The starting design was a helical minibinder of 78 residues, which laid its first and third helices against strands and loops of DNA damage-inducible protein 1 from Smittium culicis. All structures and effects on binding described here were computed, not measured in a laboratory.

Target sequence: MNTNCRGLIKLFKERYWTVLDTGAACSVISSALMNEIDLEIDDKDTQTVVTADGSRHNTIGSISNLPIKIANYAFPCDTLVLELSKPLIILGTDWFSRYNAVIDLKSKELVLEKPKVDVVMKLYTSKPNKRVYD

Starting design: MTHREIIRRSNDFIFSAAMKMDYGLPIDEEAVRKEYLALRAELIEMIANEKQPEYKSQLQYYLDESDEIYNELMEVAQ

The two are predicted to dock like this:
Amino acid sequence: MNTNCRGLIKLFKERYWTVLDTGAACSVISSALMNEIDLEIDDKDTQTVVTADGSRHNTIGSISNLPIKIANYAFPCDTLVLELSKPLIILGTDWFSRYNAVIDLKSKELVLEKPKVDVVMKLYTSKPNKRVYD
Amino acid sequence: MTHREIIRRSNDFIFSAAMKMDYGLPIDEEAVRKEYLALRAELIEMIANEKQPEYKSQLQYYLDESDEIYNELMEVAQ
């Protein structure tokens, strides 16, 4: 199983854990989380994604510009929606590339550029065989 | 203390509090309160001395966020 980094984001005014996955080409939100924050699918076109454990999943649609905030700065994310019963959001390389994100492994931080400040997210890593929030 | 260092310290506090609340970890209320008050005092001092508006705004965010999450954590601890 993937031992990806986790971080804290805000969606609207509530704090959520996100998975940060440098091996994922596309960012993903679960239908459970989408429903919890009262969002609806923008585009019902579907596709197949392969998660880090090799499982294949069909999306049920997508949400454009999911309003992710980190330290009160906006970093919107285009997300594919998977029908899953547990809250989940995964930020993939599409999101990292969009904002020129830099992972600092020494300090365990993600650094995002804004014009006059750097925005910093703390990263948490767990052992490969342990599930902290499942 | 540098700007990056206080941000890191603030993020460490916020992250630790979120872990305790969301994963049901043990809460040492006295230790958390001491850490919170020390962090808060440093943030207030740095805000007062910060001349760069964007850095000042960022520090103010961390003060507000640490206050908010501390209050949430203490409500759970009771």
């Amino acid at each position: 199983m993937n031992t990806n980094c986790r971080g804290l984001i805000k969606l609207f005014k509530e704090r959520y854990w996100t998975v940060l996955d440098t091996g994922a080409a596309c960012s993903v939100i679960s239908s459970a989380l989408m429903n919890e924050i009262d969002l609806e699918i923008d585009d019902k076109d579907t596709q197949t994604v392969v998660t880090a454990d090799g499982s294949r999943h069909n999306t049920i649609g997508s949400i454009s510009n999911l309003p992710i905030k980190i330290a009160n700065y906006a970093f919107p994310c285009d997300t594919l929606v998977l029908e899953l019963s547990k809250p989940l959001i995964i930020l993939g390389t599409d999101w990292f590339s969009r904002y020129n994100a830099v992972i600092d492994l020494k300090s365990k931080e993600l650094v995002l550029e804004k014009p006059k400040v750097d925005v910093v997210m703390k990263l948490y890593t767990s052992k490969p065989n342990k599930r902290v929030y499942d | 203390m540098t700007h990056r260092e206080i941000i890191r310290r603030s993020n460490d506090f916020i992250f630790s509090a979120a872990m305790k609340m969301d994963y049901g970890l043990p809460i040492d209320e006295e230790a958390v309160r001491k850490e919170y008050l020390a962090l808060r005092a440093e943030l207030i001092e740095m805000i007062a001395n910060e001349k760069q508006p964007e850095y000042k705004s960022q520090l103010q965010y961390y003060l507000d966020e640490s206050d908010e999450i501390y209050n949430e954590l203490m409500e759970v601890a009771q």

Along helix 1, I7 and N11 met the target's V120, while R4, R8 and D12 formed salt bridges with target D118, E109 and K122, respectively. Farther on, F15, A18, M19, D22 and Y23 gathered around target W17. Helix 3 offered glutamates to the target's K116, K10 and R15.

Round 1 combined A48K, at a helix 2 site with no stable target contact, and Q58L, which removed a helix 3 hydrogen bond to the backbone of target D118. The predicted verdict was a gain. K48 made no lasting contact and L58 only grazed the target, but Q52 and Y55 gained hydrogen bonds to the backbone of target K116 and D118, and R4 paired with target E109. These new bonds may explain the gain, though neither change could be credited alone. Both entered the baseline, the best design so far.

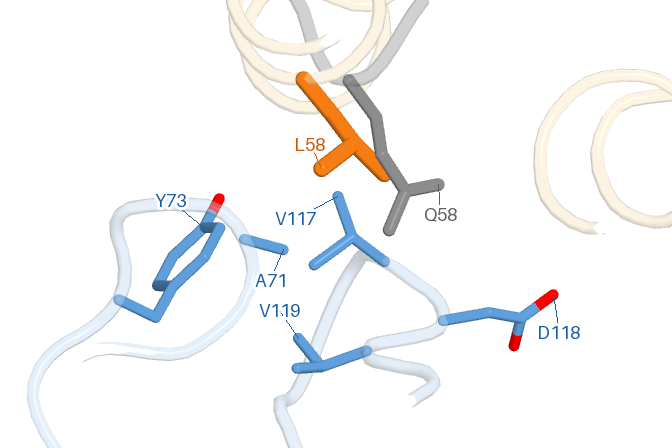
Q58L near target A71, Y73, V117 and D118, with the old side chain gray, the new one orange and target residues blue. In every panel, a dashed line is a polar contact in that particular model; the discussion ignores those that don't recur across predictions.

Round 2 tried R4M, replacing the helix 1 arginine paired with target E109. The variant was predicted to bind about as strongly, and the baseline stood. Methionine rested against target D118 and V120, so nonpolar contact perhaps made up for the salt bridge.

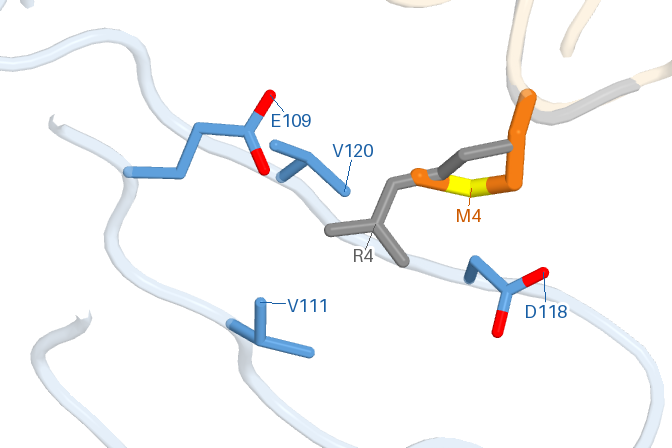
R4M near target E109, V111, D118 and V120.

Round 3 made A18H, where alanine nestled against target L8 and W17, and E72Y, where a helix 3 glutamate paired with target R15. With both, engagement was expected to be severely impaired. The binder could not be placed reliably. Histidine may have crowded a small space, but its effect was not isolated.

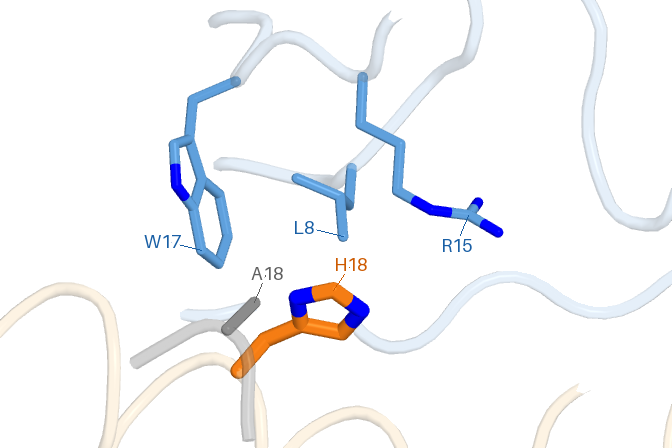
A18H beside target L8, R15 and W17.

Round 4 introduced R8Q and E65R. R8 had formed a salt bridge with target E109, and E65 with target K10 and R15. According to the model, the pair likely weakened binding greatly. No dependable arrangement emerged. Plausibly, the lost bridges were compounded by an arginine facing positive charges.

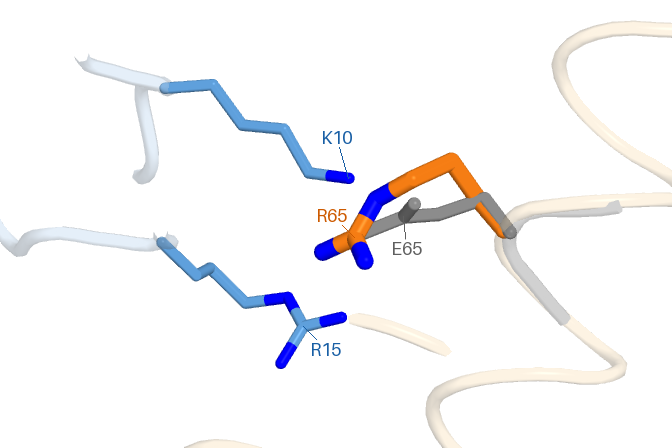
E65R, overlaid on the earlier design's pose, near target K10 and R15.

Round 5 tested Y62F on helix 3, where tyrosine just brushed target A71 and V120. Relative to the baseline, it was predicted to be highly detrimental. Phenylalanine still brushed A71, but R4 lost target E109, I7 lost target V120 and A18 lost target W17. The hydroxyl may have helped position the helices, although its own contacts did not explain so large an effect.

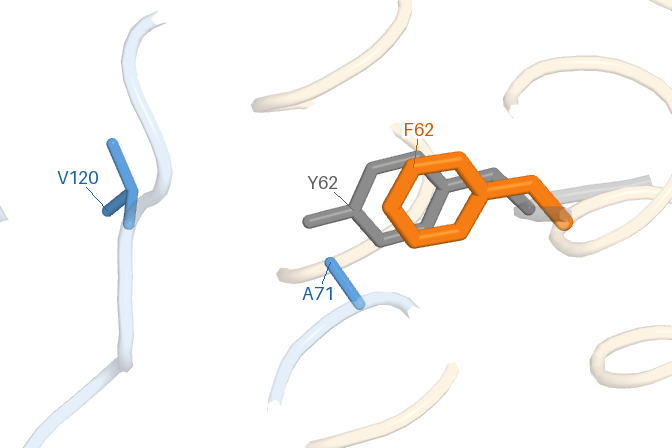
Y62F beside target A71 and V120.

Round 6 joined R4Y with E72Y, replacing the partners of target E109 and R15. The computed verdict was a large loss. Neither tyrosine held on to the target, and a new bridge from E68 to target R15 apparently could not compensate.

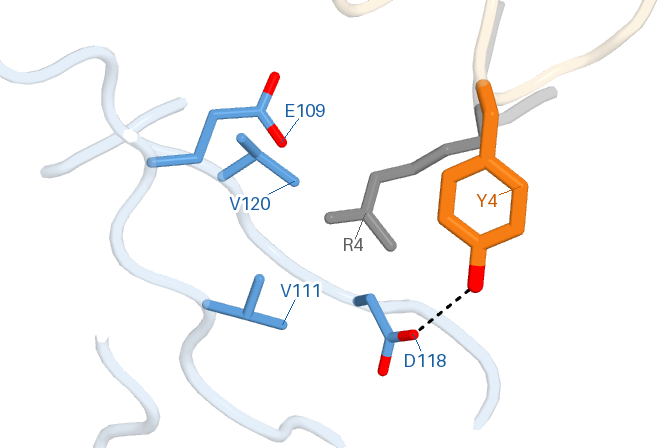
R4Y near target E109, D118 and V120.

Round 7 made M21Y on helix 1, where methionine lightly touched target R15. The variant was predicted to bind less strongly. Tyrosine made similarly faint contact, while the distant Q52 lost its bond to target K116. The local contacts offered no clear explanation.

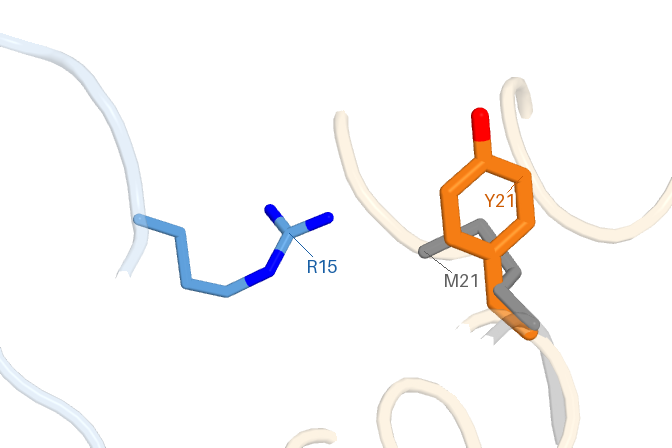
M21Y beside target R15.

Round 8 combined R4E, at the partner of target E109, with E65M, at the partner of target K10 and R15. If the binder took on both, its modelled engagement was badly impaired. Its placement became uncertain. Glutamate probably repelled the acidic patch, and methionine could not replace the bridges, but the two effects were not separated.

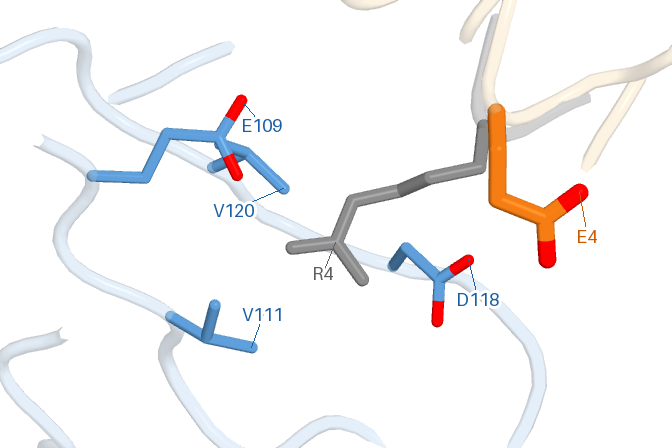
R4E, overlaid on the earlier design's pose, near target E109 and D118.

Round 9 tried E54Q on helix 3, where glutamate lay against target K116 and paired with its charge. From what the model said, this likely diminished binding sharply. Glutamine touched target K116 and V117, but the salt bridge and Q52's hydrogen bond were gone. Since the two side chains are similar in size, charge was probably what mattered.

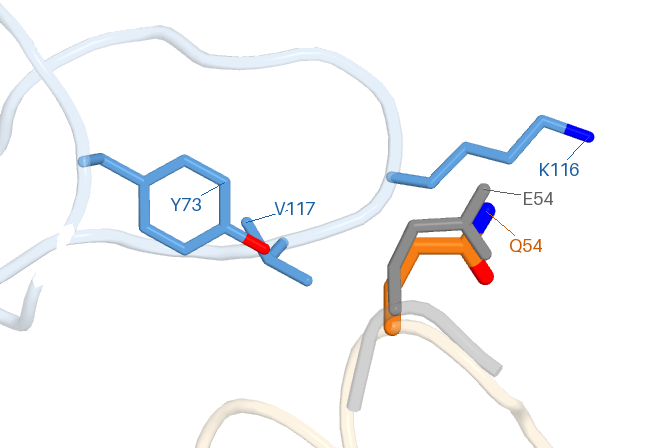
E54Q near target Y73, K116 and V117.

Round 10 brought R8E, at a partner of target E109, and Q52F, at the loop residue bonded to the backbone of target K116. Against the baseline, the pair was predicted to be detrimental. Neither new residue kept a stable contact, I7 left target V120, and Y55 lost its backbone bond. Charge repulsion and phenylalanine's lack of a side-chain hydrogen bond donor could each have contributed.

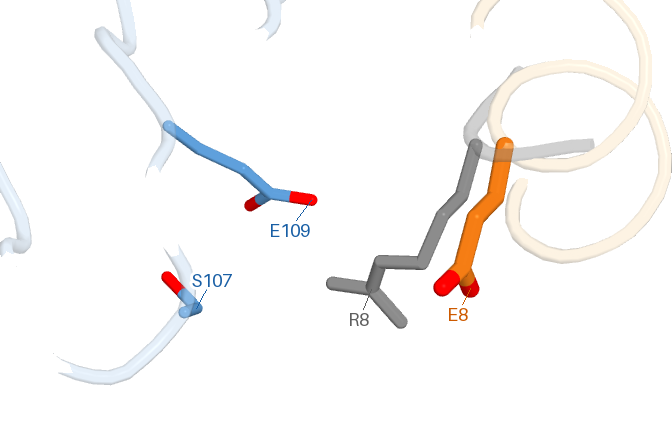
R8E near target S107 and E109.

Round 11 took E72Y alone, removing its salt bridge with target R15. The predicted verdict was a loss. Tyrosine only skimmed that arginine, which paired with E68 instead, apparently an inadequate substitute. The loss was smaller than in rounds 3 and 6, suggesting that A18H and R4Y had added costs of their own.

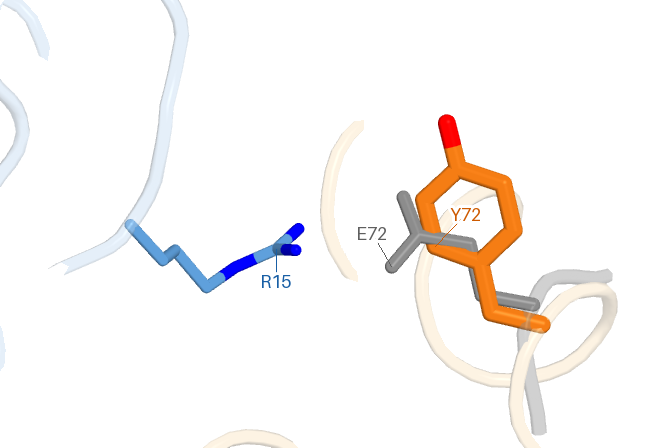
E72Y beside target R15.

Round 12 made N11Q, lengthening the helix 1 side chain bonded to the backbone of target V120. The variant was expected to bind far less strongly. Glutamine kept the bond, but I7 lost target V120, R8 lost target E109 and Q52 lost target K116. Accommodating the extra methylene probably disturbed the surrounding fit.

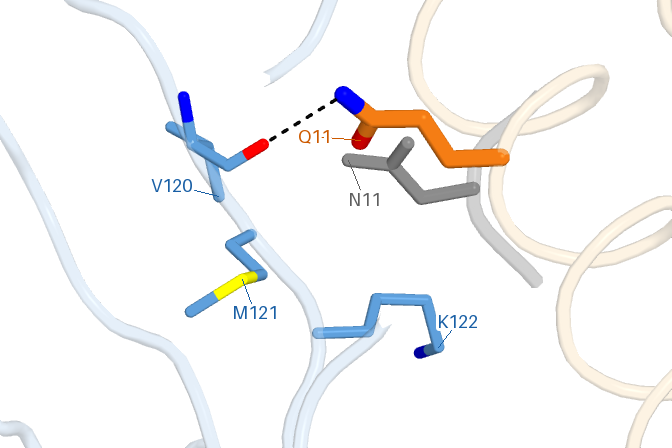
N11Q along target V120, M121 and K122.

Round 13 tested I7Y, where isoleucine sat against target V120. With this change, engagement was predicted to be greatly impaired. Tyrosine merely grazed target V117, and R4, Q52 and Y55 lost their polar links, despite new contacts elsewhere. The ring was probably too bulky for the site.

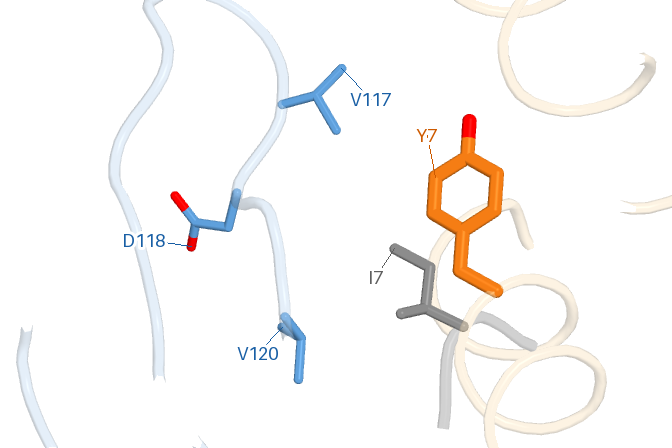
I7Y near target V117, D118 and V120.

Round 14 paired R4Y with I7N, altering the residues that met target E109 and V120. The model indicated that binding likely fell steeply. It found no trustworthy placement, perhaps because this end of helix 1 had given up both a charge pair and a hydrophobic contact.

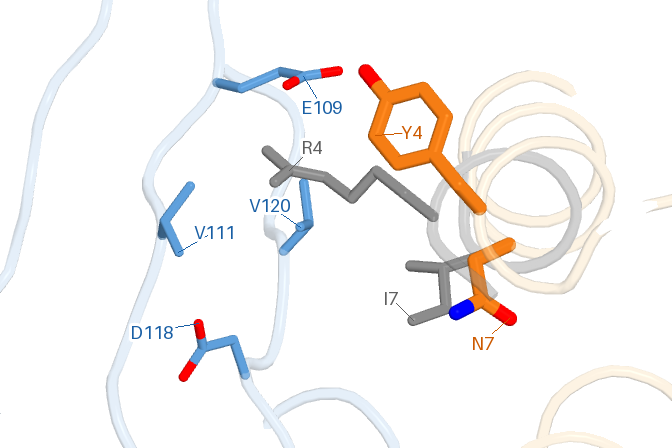
R4Y and I7N near target E109, V111, D118 and V120.

Round 15 made F15D on helix 1, where phenylalanine lay against target W17, K122, L123 and Y124. Relative to the baseline, it was predicted to be beneficial. Aspartate kept contact with W17 and Y124 and added a hydrogen bond to the latter, while the binder's Y55 settled against target K116 and D118. A well-placed polar bond apparently outweighed the ring's broader contact. F15D joined the baseline.

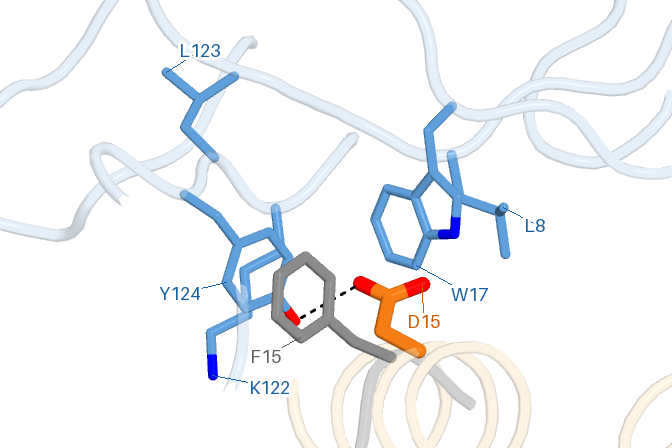
F15D among target W17, K122, L123 and Y124.

Round 16 tried Y62I, at the tyrosine lightly touching target A71 and V120. The modelled verdict was a large loss. Isoleucine made no lasting contact, and both Q52 and Y55 lost interactions around target K116. As with Y62F, this suggested an indirect, supporting role for tyrosine.

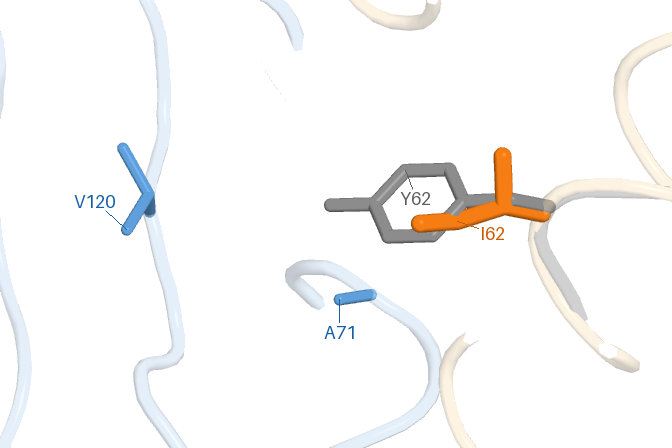
Y62I near target A71 and V120.

Round 17 combined I14M, where isoleucine brushed target L8, with D15R, where aspartate met target W17 and Y124. The variant was predicted to bind much less strongly. No reliable complex emerged. A long, positive side chain may have been unwelcome near target K122, though I14M could have shared the blame.

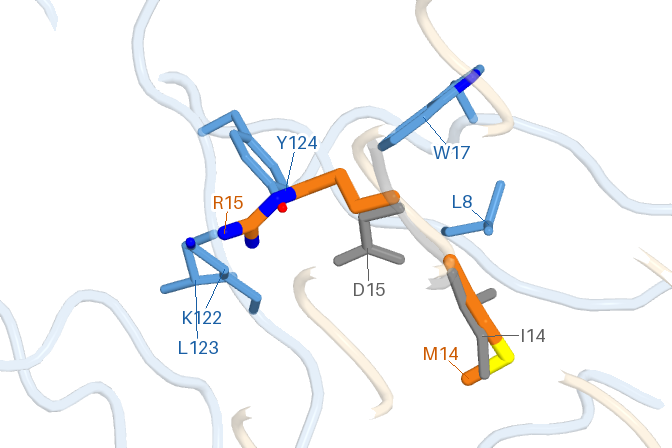
D15R and I14M, overlaid on the earlier design's pose, near target L8, W17, K122 and Y124.

Round 18 made R4D, where arginine now lay against target D118 and V120 as well as pairing with E109. With aspartate there, engagement was expected to be severely impaired. The residue lost its hold, the binder shifted, and Q52 and Y55 lost their backbone bonds. Since methionine had been tolerated, the likely trouble was a short, negative side chain facing an acidic patch.

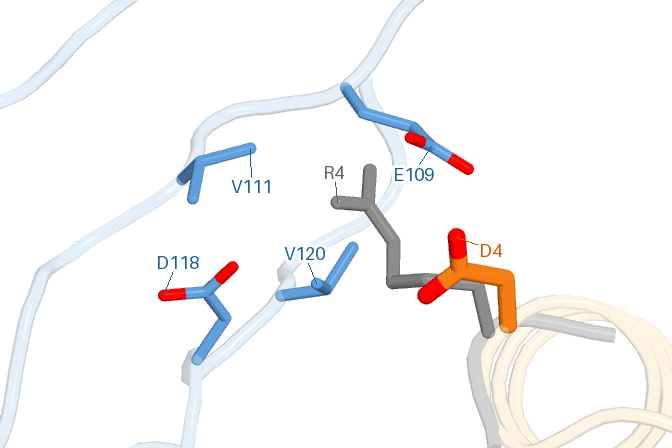
R4D near target E109, D118 and V120.

Round 19 tested Y55K on helix 3, where tyrosine covered target K116, V117 and D118 and hydrogen-bonded to D118. Compared with the baseline, it was predicted to be neutral, and it was not kept. Lysine made only glancing contact, but E54 and L58 closed against target V117, which may have compensated.

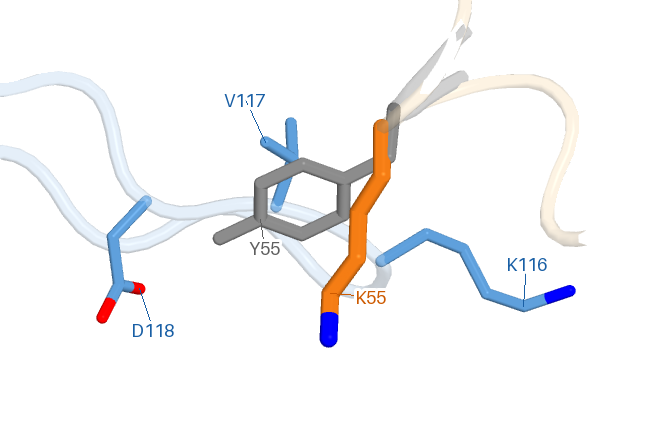
Y55K beside target K116, V117 and D118.

The best design therefore carried A48K, Q58L and F15D. It was predicted to bind far better than the start, with a confidently modelled interface.

Final design: MTHREIIRRSNDFIDSAAMKMDYGLPIDEEAVRKEYLALRAELIEMIKNEKQPEYKSLLQYYLDESDEIYNELMEVAQ

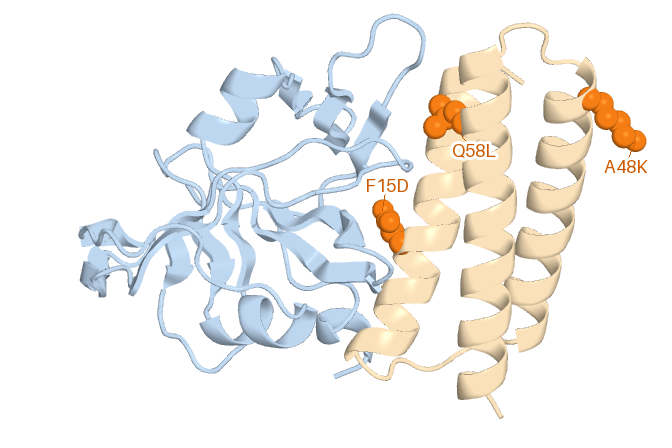
The final complex, with the target pale blue, the binder pale orange and the side chains changed by F15D, A48K and Q58L as orange spheres.

On helix 1, the predictions favored isoleucine at 7 and asparagine at 11 against target V120, a small residue at 18 near target L8, and aspartate over phenylalanine at 15, bonded to target Y124. Facing target E109, they favored arginine at 8 and either arginine or methionine at 4. D12, M19, D22 and Y23 also lined the interface but were never varied.

Beyond that helix, the predictions favored glutamates at 54, 65 and 72 opposite the target's K116, K10 and R15, and a hydrogen bond donor at 52, although positions 8, 18, 52 and 65 were changed only in pairs. Position 55 accepted tyrosine or lysine, whereas 62 did best as tyrosine despite its slight contact. The choices to avoid, by these predictions, were placing like charges face to face, neutralizing those helix 3 glutamates, and adding bulk at 7, 11, 18 or 21.